Trp8 is the most distinctive residue of this site: a broad aromatic side chain on a loop of the target, a Lrp/AsnC family transcriptional regulator from Micromonospora. Trp5 sits nearby, followed by a proline-rich loop from Pro9 to Pro15. Beyond these lie an exposed strand, Glu93 to Leu101, and helices carrying His80, Arg87 and Arg88. All structures and binding outcomes here are computed by a structure prediction model; none is measured.

Target sequence: MTSRWSRWPEPEPAPDGVPAGDEPERRHEALIGVRLTAATPGSHLLEYLRTEPCAVAAWWIAADLDAVVRLSADSLTMLHRAVADLRRRGGAEVVVTLSILRPLDLSEATPKKLATSA

The binder is a 94-residue minibinder. Its strand 1 pairs with the target's exposed strand, its helix 1 lies against Trp5 and Trp8, and its strand 5 runs along the proline-rich loop. This starting design is the first reference; a candidate replaces it only if predicted to bind better.

Starting binder sequence: DNDDDDIFFLLIGYKKKKNKFSFLLEGKNKKKKRKISRIMREFFPSLEKKVSKDYTDPFVHIELKGDDLTIYAYLTDKKGKTYRFTFDIDIKNQ

Computed backbone of the complex, before any changes:
């Protein structure tokens, strides 16, 4: 009857900033699909992104979304703050978040079955 | 075997006006993809409940290390304070 999700674990306050110490944790990256609110010109988003240190790239796209923003942060707390700020200060409805679990390996794999008797 | 290394990304859609999540999980490891997808199909309705009742500004991040799935949910309460909920799930038993 009760699912595992009916009782969430105890929350903790989100950690401030970068975790201390000896953990050179990999930077946390996300791709954020945004749609501008009707009253927000695209120049507003651009001006905001220029002030956001977590914003490392962005693209206008021709789709149901208006833009994709690449965020990179030293902690998940900073990443969450950046997403919230994008929504509140960038004039954007954040509609898609893509978590990068593992980057694609773009180096050439050994060609399959092309090397006969090799 | 490094089959867990074939899960590449989770795409999360959120429609704020309807408070409705959707997701797409892609990767080459079909067994783990099915297990994680099953988990996520249950997680997002539970997250929708939290957002509709007590919280705003949901943000979700997952990590997979072997069979250990971790879901982080960042939520902001009505007073503006941000909290992190952490789910540690062994997917071997899924």
């Amino acid at each position: 009857m009760t699912s595992r999700w009916s009782r969430w674990p105890e929350p903790e306050p989100a950690p401030d900033g970068v975790p201390a110490g000896d953990e050179p944790e990999r930077r946390h990256e996300a791709l954020i699909g945004v749609r501008l609110t009707a009253a927000t010109p695209g120049s507003h988003l651009l001006e905001y992104l220029r002030t956001e240190p977590c914003a490392v790239a962005a693209w206008w796209i021709a789709a149901d979304l208006d833009a994709v923003v690449r965020l990179s942060a030293d902690s998940l707390t900073m990443l969450h703050r950046a997403v919230a700020d994008l929504r509140r200060r960038g004039g954007a409805e954040v509609v898609v978040t893509l978590s990068i679990l593992r980057p694609l390996d773009l180096s050439e794999a050994t060609p399959k079955k092309l090397a006969t008797s090799a | 075997d490094n089959d867990d290394d074939d899960i590449f990304f989770l795409l999360i859609g959120y429609k704020k006006k309807k408070n409705k999540f959707s997701f797409l999980l892609e990767g080459k490891n079909k067994k783990k993809k099915r297990k994680i997808s099953r988990i996520m199909r249950e997680f997002f309705p539970s997250l929708e409940k939290k957002v509709s009742k007590d919280y705003t500004d949901p943000f979700v991040h997952i990590e997979l290390k072997g069979d250990d799935l971790t879901i982080y949910a960042y939520l902001t309460d009505k007073k503006g304070k941000t909290y992190r909920f952490t789910f540690d799930i062994d997917i071997k038993n899924q």

## Candidate 1: T82P

The entry for T82P lists its predicted effect on binding as favorable. Position 82 is on binder strand 5, beside target Ala14. Thr82 pairs with Ala14 through the backbone and also touches His80. Pro82 keeps the backbone pairing and the Ala14 contact but leaves His80, while binder Thr76 gains a hydrogen bond to that histidine. Proline's nonpolar ring probably suits the small alanine. T82P enters the reference.

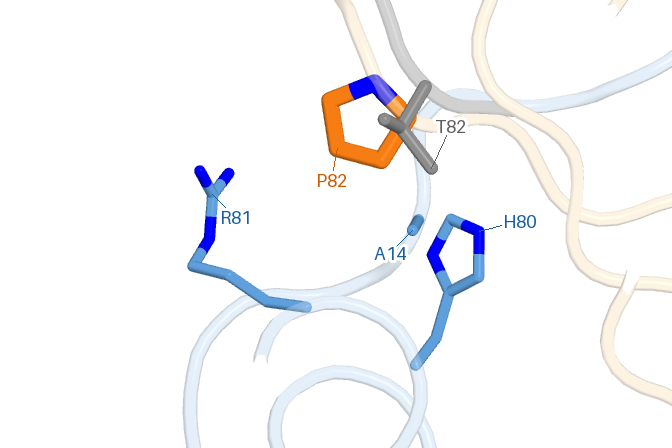
Close-up of T82P, old side chain gray and new one orange, with target residues Ala14, His80 and Arg81 in blue. Each close-up shows one of several predicted models, with close polar atoms joined by dashes; the description keeps to bonds found in a majority of the models.

## Candidate 2: F87A + Q94S

With F87A + Q94S present, the binder's hold on the target is predicted to loosen. Phe87, on strand 5, covers target Trp5, Trp8 and Pro9; Ala87 reaches only Trp5. Position 94, at the chain end, grazes Arg4 before and after. Binder Ile39 and Glu42 also lose their contacts with Trp5, the latter a hydrogen bond. The likeliest reason is the lost aromatic surface at 87, though the mutations are not separated. The reference stays.

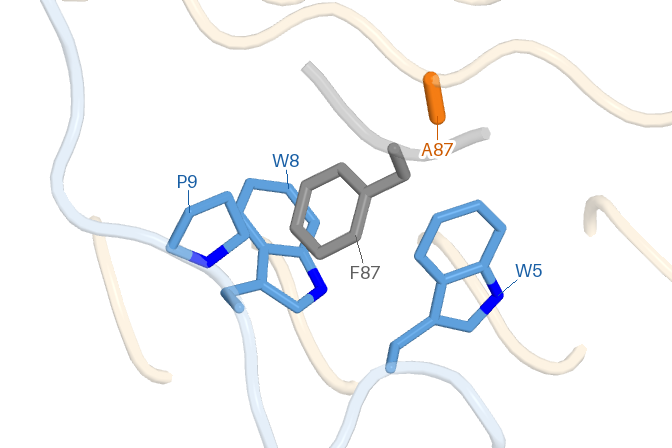
Close-up of F87A with target residues Trp5, Trp8 and Pro9.

## Candidate 3: F8Y + L11F + P82T + Y83L

The F8Y + L11F + P82T + Y83L variant is predicted to bind the target less avidly than the reference. On strand 1, Tyr8 gains backbone pairing with target Leu101 and Arg102, and Phe11 still covers Val96 and Leu98. On strand 5, Thr82 regains His80, but binder Thr76 loses its hydrogen bond there. Tyr83 touches Pro11, Glu12 and Pro13; Leu83 keeps only Pro11. That smaller footprint may contribute, but four mutations arrive together and none can be blamed alone. The reference stays.

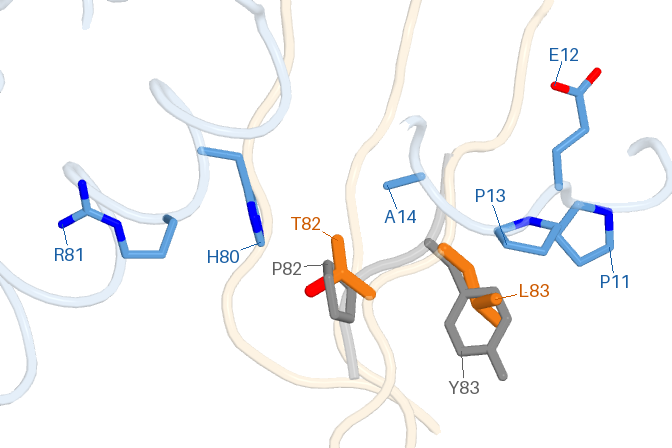
Close-up of P82T and Y83L with target residues Pro11, Glu12, Pro13, Ala14, His80 and Arg81.

## Candidate 4: P82T + Y83K

Per the model, P82T + Y83K probably impairs recognition of the target. Thr82 again touches both Ala14 and His80 and keeps its backbone pairing. Lys83, like leucine before it, holds Pro11 but loses Glu12 and Pro13. Lysine's opposite charge to Glu12 brings no salt bridge here. Losing tyrosine's aromatic ring beside the prolines is a plausible cause, but the return of threonine at 82 is mixed in. The reference stays.

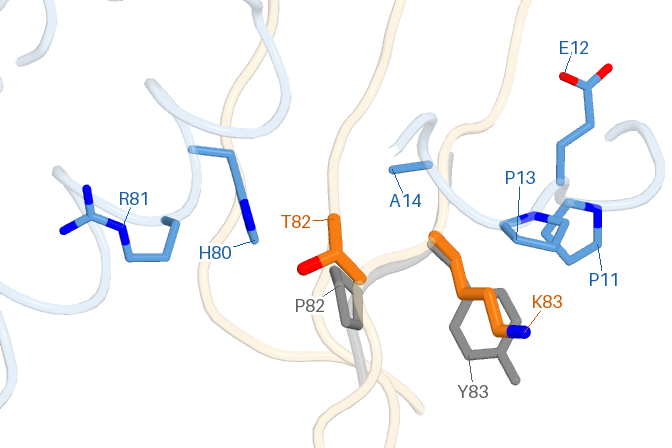
Close-up of P82T and Y83K with target residues Pro11, Glu12, Pro13, Ala14, His80 and Arg81.

## Candidate 5: D4Q + F43M + P58K + Y74T

Carrying D4Q + F43M + P58K + Y74T, the binder is predicted to form a far weaker interaction with the target than the reference does. In the reference, Phe43 on helix 1 covers Trp5 and Trp8, and Tyr74 on strand 4 touches Ala14, Leu76, Thr77 and His80. Asp4 and Pro58, both in loops, lightly meet Arg102 and Arg87. The model settles on no reliable placement for the variant, so its new contacts cannot be read. Removing two aromatic side chains at once may be too costly, but the shares are unknown. The reference stays.

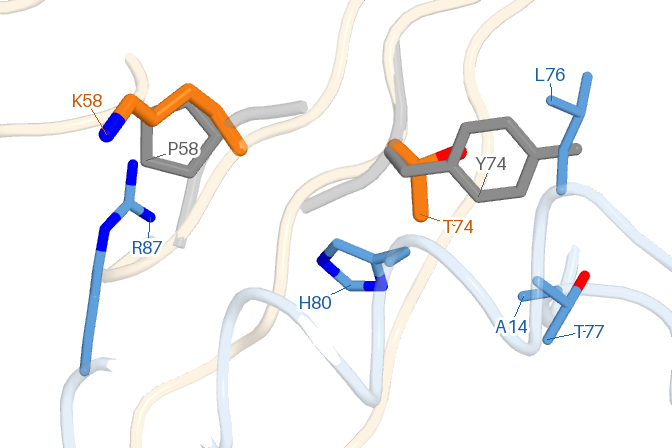
Close-up of Y74T and P58K, the variant laid onto the earlier design's pose, with target residues Ala14, Leu76, Thr77, His80 and Arg87.

## Candidate 6: G13S + K16A

The entry for G13S + K16A lists its predicted effect on binding as favorable. Gly13, on strand 1, lightly touches target Val95 and Val96; Ser13 adds a light touch on Val94. Lys16, in the following loop, only brushes Glu93, whereas Ala16 pairs with Glu93 through the backbone and touches Arg87. Binder Phe8 also gains backbone pairing with Leu101. Removing a positive charge near Arg87 may help, though the two mutations are not separated. Both enter the reference.

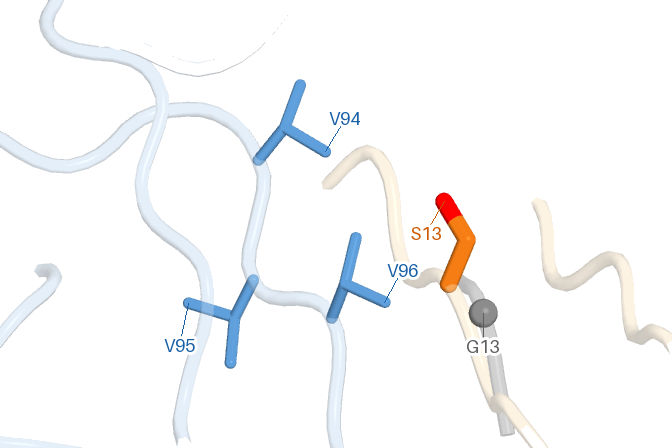
Close-up of G13S with target residues Val94, Val95 and Val96.

## Candidate 7: D4V + A73K

With D4V + A73K present, the binder's hold on the target is predicted to loosen. Asp4 lightly touches target Leu104; Val4 has no steady contact. On strand 4, Lys73 still lies against Trp8, as Ala73 does. The binder shifts, however: Phe8 gives up its backbone pairing with Leu101, and Leu10 pairs with Arg102. A charged side chain may sit less comfortably than alanine beside Trp8, but the contacts do not show which mutation causes the shift. The reference stays.

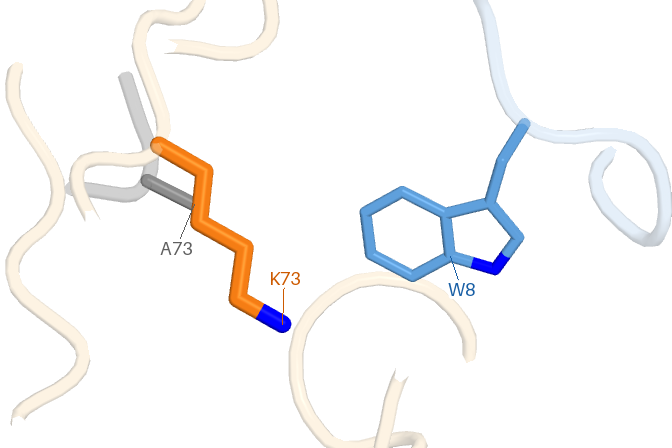
Close-up of A73K with target residue Trp8.

## Candidate 8: L47Q + F87K

The L47Q + F87K variant is predicted to bind the target less avidly than the reference. Leu47, on helix 1, rests against Trp8; Gln47 finds no steady partner. Lys87 keeps Trp8 and Pro9 but loses Trp5. The binder shifts, bringing its Lys50 and Tyr55 onto Pro11 while Phe8 loses Leu101. Polar and charged replacements probably suit this tryptophan-rich patch poorly, with the two effects combined. The reference stays.

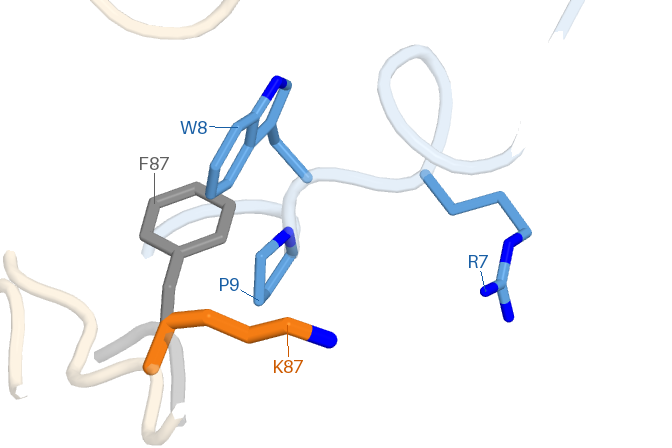
Close-up of F87K, the old binder laid onto the new pose, with target residues Arg7, Trp8 and Pro9.

## Candidate 9: F9V

Per the model, F9V probably leaves recognition of the target intact. Position 9 is on strand 1, where Phe9 touches target Ile100 and Val9 touches Leu98 instead. One nonpolar contact replaces another, which may be why the smaller side chain costs little. The reference stays.

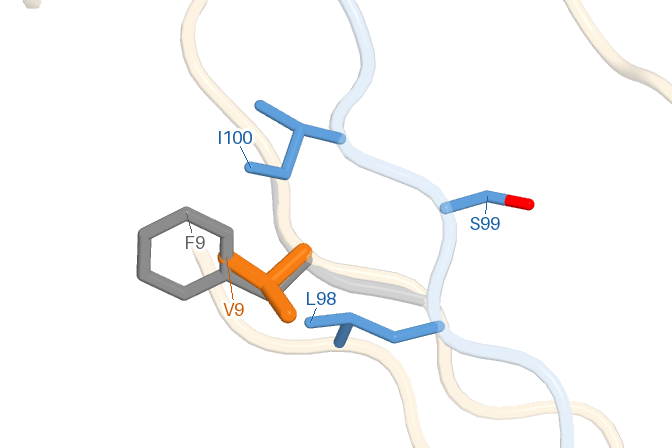
Close-up of F9V with target residues Leu98, Ser99 and Ile100.

## Candidate 10: L75M

Carrying L75M, the binder is predicted to form an interaction with the target that matches the reference's. Leu75, on strand 4, makes only light contact with target Trp8 and His80; Met75 lies more firmly on Trp8. Phe9 also reaches Leu98. Both side chains are nonpolar and similar in size, so a small effect is unsurprising. The reference stays.

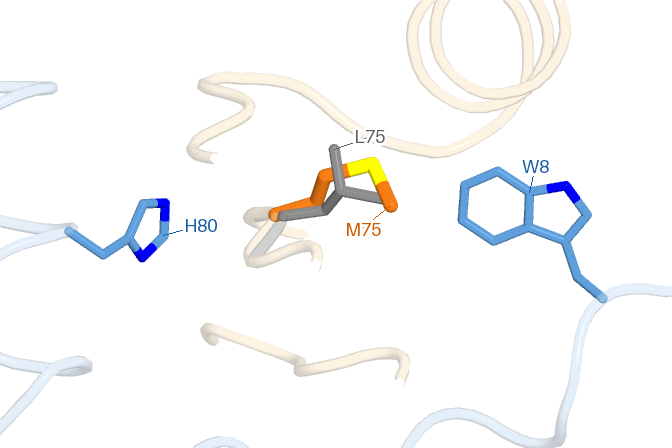
Close-up of L75M with target residues Trp8 and His80.

## Candidate 11: F8V

The entry for F8V lists its predicted effect on binding as null. Phe8 both pairs with target Leu101 through the backbone and touches it with its side chain. Val8 keeps the pairing and extends it to Arg102, while binder Ile7 loses Leu104. The retained backbone pairing may offset the smaller side chain. The reference stays.

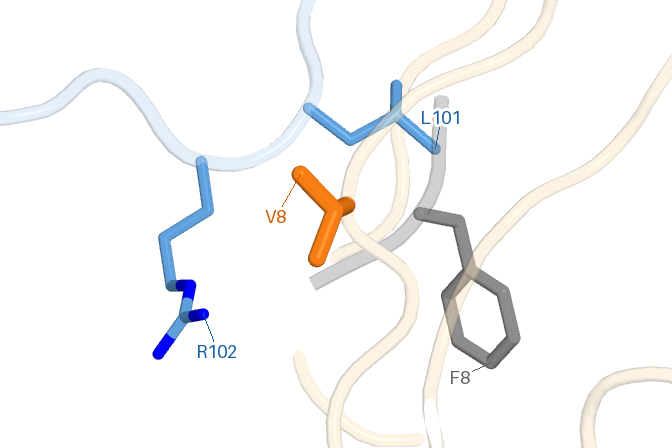
Close-up of F8V with target residues Leu101 and Arg102.

## Candidate 12: D1S + I7T + F44L + A73V

With D1S + I7T + F44L + A73V present, the binder's hold on the target is predicted to tighten. Ile7, in the loop before strand 1, touches Leu104; the side chain of Thr7 instead hydrogen-bonds to the backbone of target Arg102. Val73 stays against Trp8, as alanine does. Positions 1 and 44 have no steady target contact before or after. Binder Leu64 gains Leu101, while Ala16 loses Arg87. The new hydrogen bond is a plausible contributor, not an isolated cause. All four mutations enter the reference.

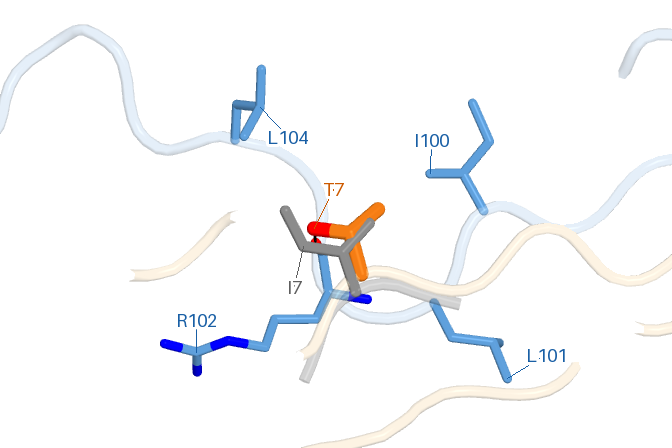
Close-up of I7T with target residues Ile100, Leu101, Arg102 and Leu104.

## Candidate 13: T7Q + K15W + T56W + I62V

The T7Q + K15W + T56W + I62V variant is predicted to bind the target about as well as the reference. Gln7 keeps the side-chain hydrogen bond to the Arg102 backbone and adds Leu104. Trp15, on strand 1, still covers Val94, and Val62, on strand 3, still covers Leu101. In a loop, Trp56 loses a light touch on Arg88. The main contacts survive, which probably explains the level result, although opposing effects could cancel. The reference stays.

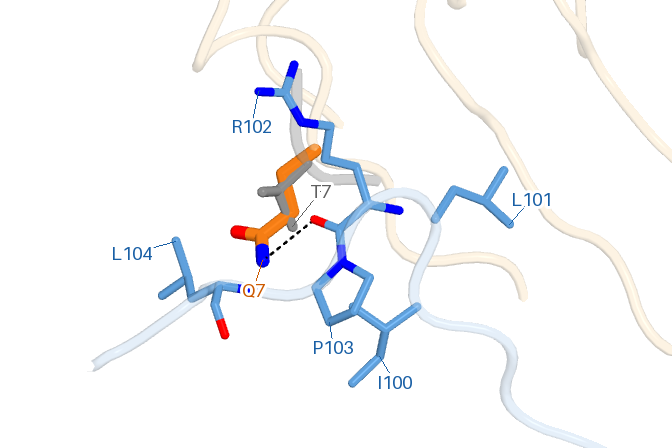
Close-up of T7Q with target residues Ile100, Leu101, Arg102, Pro103 and Leu104.

## Candidate 14: F43R

Per the model, F43R probably impairs recognition of the target severely. Phe43 covers target Trp5 and Trp8 from helix 1; Arg43 leaves both and only skims Arg7. Binder Ile39 and Glu42 lose Trp5 as well, and Ala16 loses its pairing with Glu93. Here a single mutation carries the whole loss. Swapping an aromatic ring for a positive charge near target arginines is the likely reason. The reference stays.

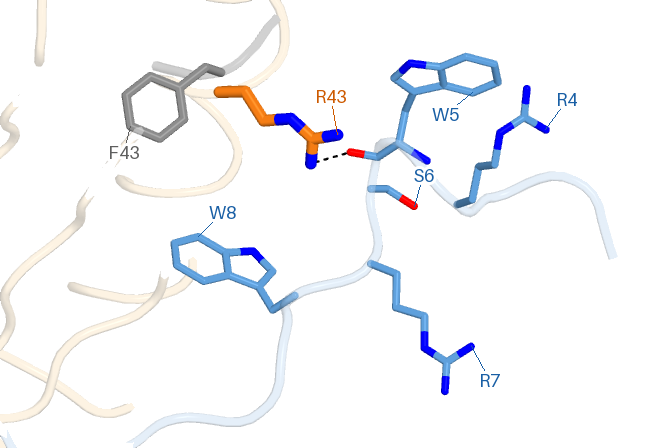
Close-up of F43R with target residues Arg4, Trp5, Ser6, Arg7 and Trp8.

## Candidate 15: F43G + V73M + Y74H + F85L

Carrying F43G + V73M + Y74H + F85L, the binder is predicted to form a far weaker interaction with the target than the reference does. In the reference, Phe43 covers Trp5 and Trp8, Val73 meets Trp8, Tyr74 touches Ala14, Leu76, Thr77 and His80, and Phe85 on strand 5 meets Trp8 and Pro11. The variant has no dependable modelled placement, so no new contacts can be compared. Glycine's lack of a side chain at 43 probably hurts, but the other mutations may add to it. The reference stays.

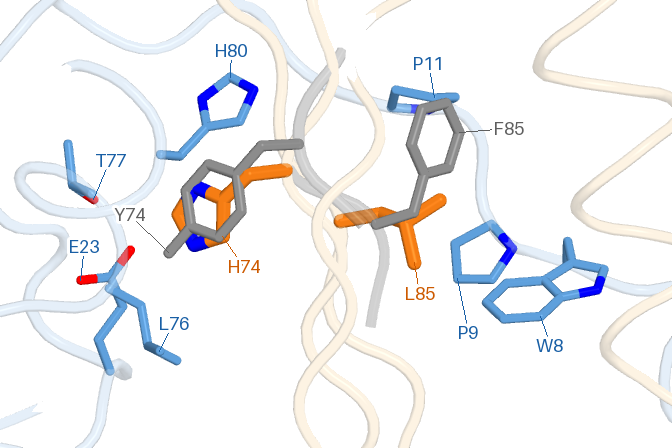
Close-up of Y74H and F85L with target residues Trp8, Pro9, Pro11, Glu23, Leu76, Thr77 and His80.

## Candidate 16: F8A + D57T + V73S + F87K

The entry for F8A + D57T + V73S + F87K lists its predicted effect on binding as strongly unfavorable. Ala8 loses Leu101, and Ser73 loses Trp8. Lys87 keeps Trp5 but not Trp8 or Pro9. In a loop, Thr57 keeps its backbone hydrogen bond to His80 but not Asp57's salt bridges with Arg87 and Arg88. Strand 1 also slips: Ile12 now pairs with Ser99 rather than Thr97. Losing the acid opposite two arginines probably contributes, but no single mutation explains the collapse. The reference stays.

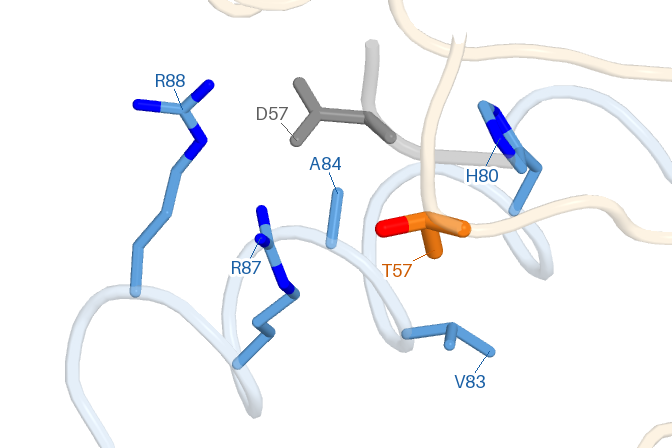
Close-up of D57T with target residues His80, Val83, Ala84, Arg87 and Arg88.

## Candidate 17: I36L

With I36L present, the binder's hold on the target is predicted to stay the same. Ile36, on helix 1, has no steady target contact; Leu36 only grazes Leu101. A like-sized nonpolar swap at the margin probably has little to change. The reference stays.

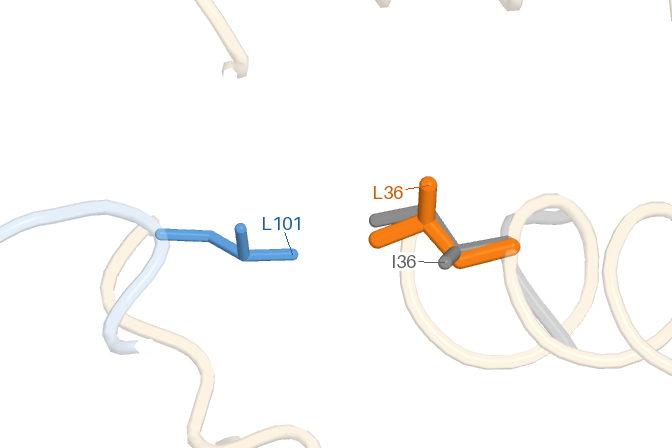
Close-up of I36L with target residue Leu101.

## The overall best

The best design is the reference set by candidate 12, carrying T82P, G13S, K16A, D1S, I7T, F44L and A73V. It is predicted to bind far more strongly than the starting design.

Final binder sequence: SNDDDDTFFLLISYKAKKNKFSFLLEGKNKKKKRKISRIMREFLPSLEKKVSKDYTDPFVHIELKGDDLTIYVYLTDKKGKPYRFTFDIDIKNQ

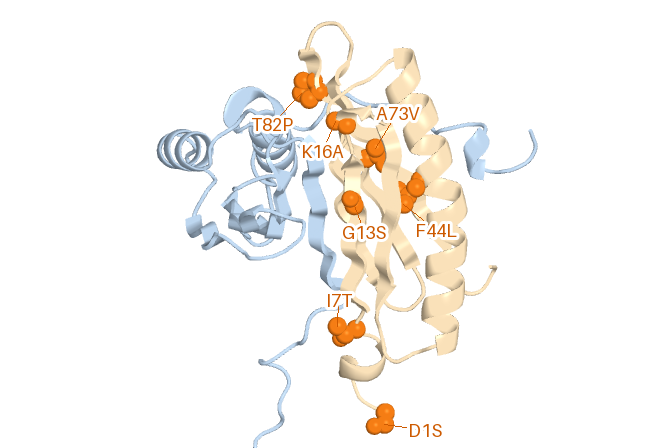
The whole final complex, target pale blue and binder pale orange, with the side chains that differ from the start as orange spheres.

## What this target wants from a binder

The predictions favor an aromatic side chain against target Trp5 and Trp8. Phe43 has the clearest support, since arginine there is damaging on its own. Phe87 looks valuable too, but alanine and lysine were tried only alongside other mutations. Nonpolar Leu47 and a small nonpolar residue at 73 also fit this patch, with the same reservation.

Along the proline-rich loop, proline at 82 is favored beside Ala14. Tyr83 covers more of the loop than leucine or lysine, though its own contribution is unproven. Tyr74 is best kept, on weaker evidence.

Strand 1 needs its backbone pairing with the target strand. Positions 8 and 9 each tolerate valine, so large aromatics are not essential there. Alanine at 16 is compatible with pairing to Glu93, and a polar side chain at 7 can reach the Arg102 backbone; threonine and glutamine both do.

Opposite Arg87 and Arg88, an acid such as Asp57 is the sensible choice, though its loss was seen only in a group. Avoid positive charge at 43, and be wary of it at 87 and near the target's arginines. Conservative nonpolar swaps at 36 and 75 are predicted to change little.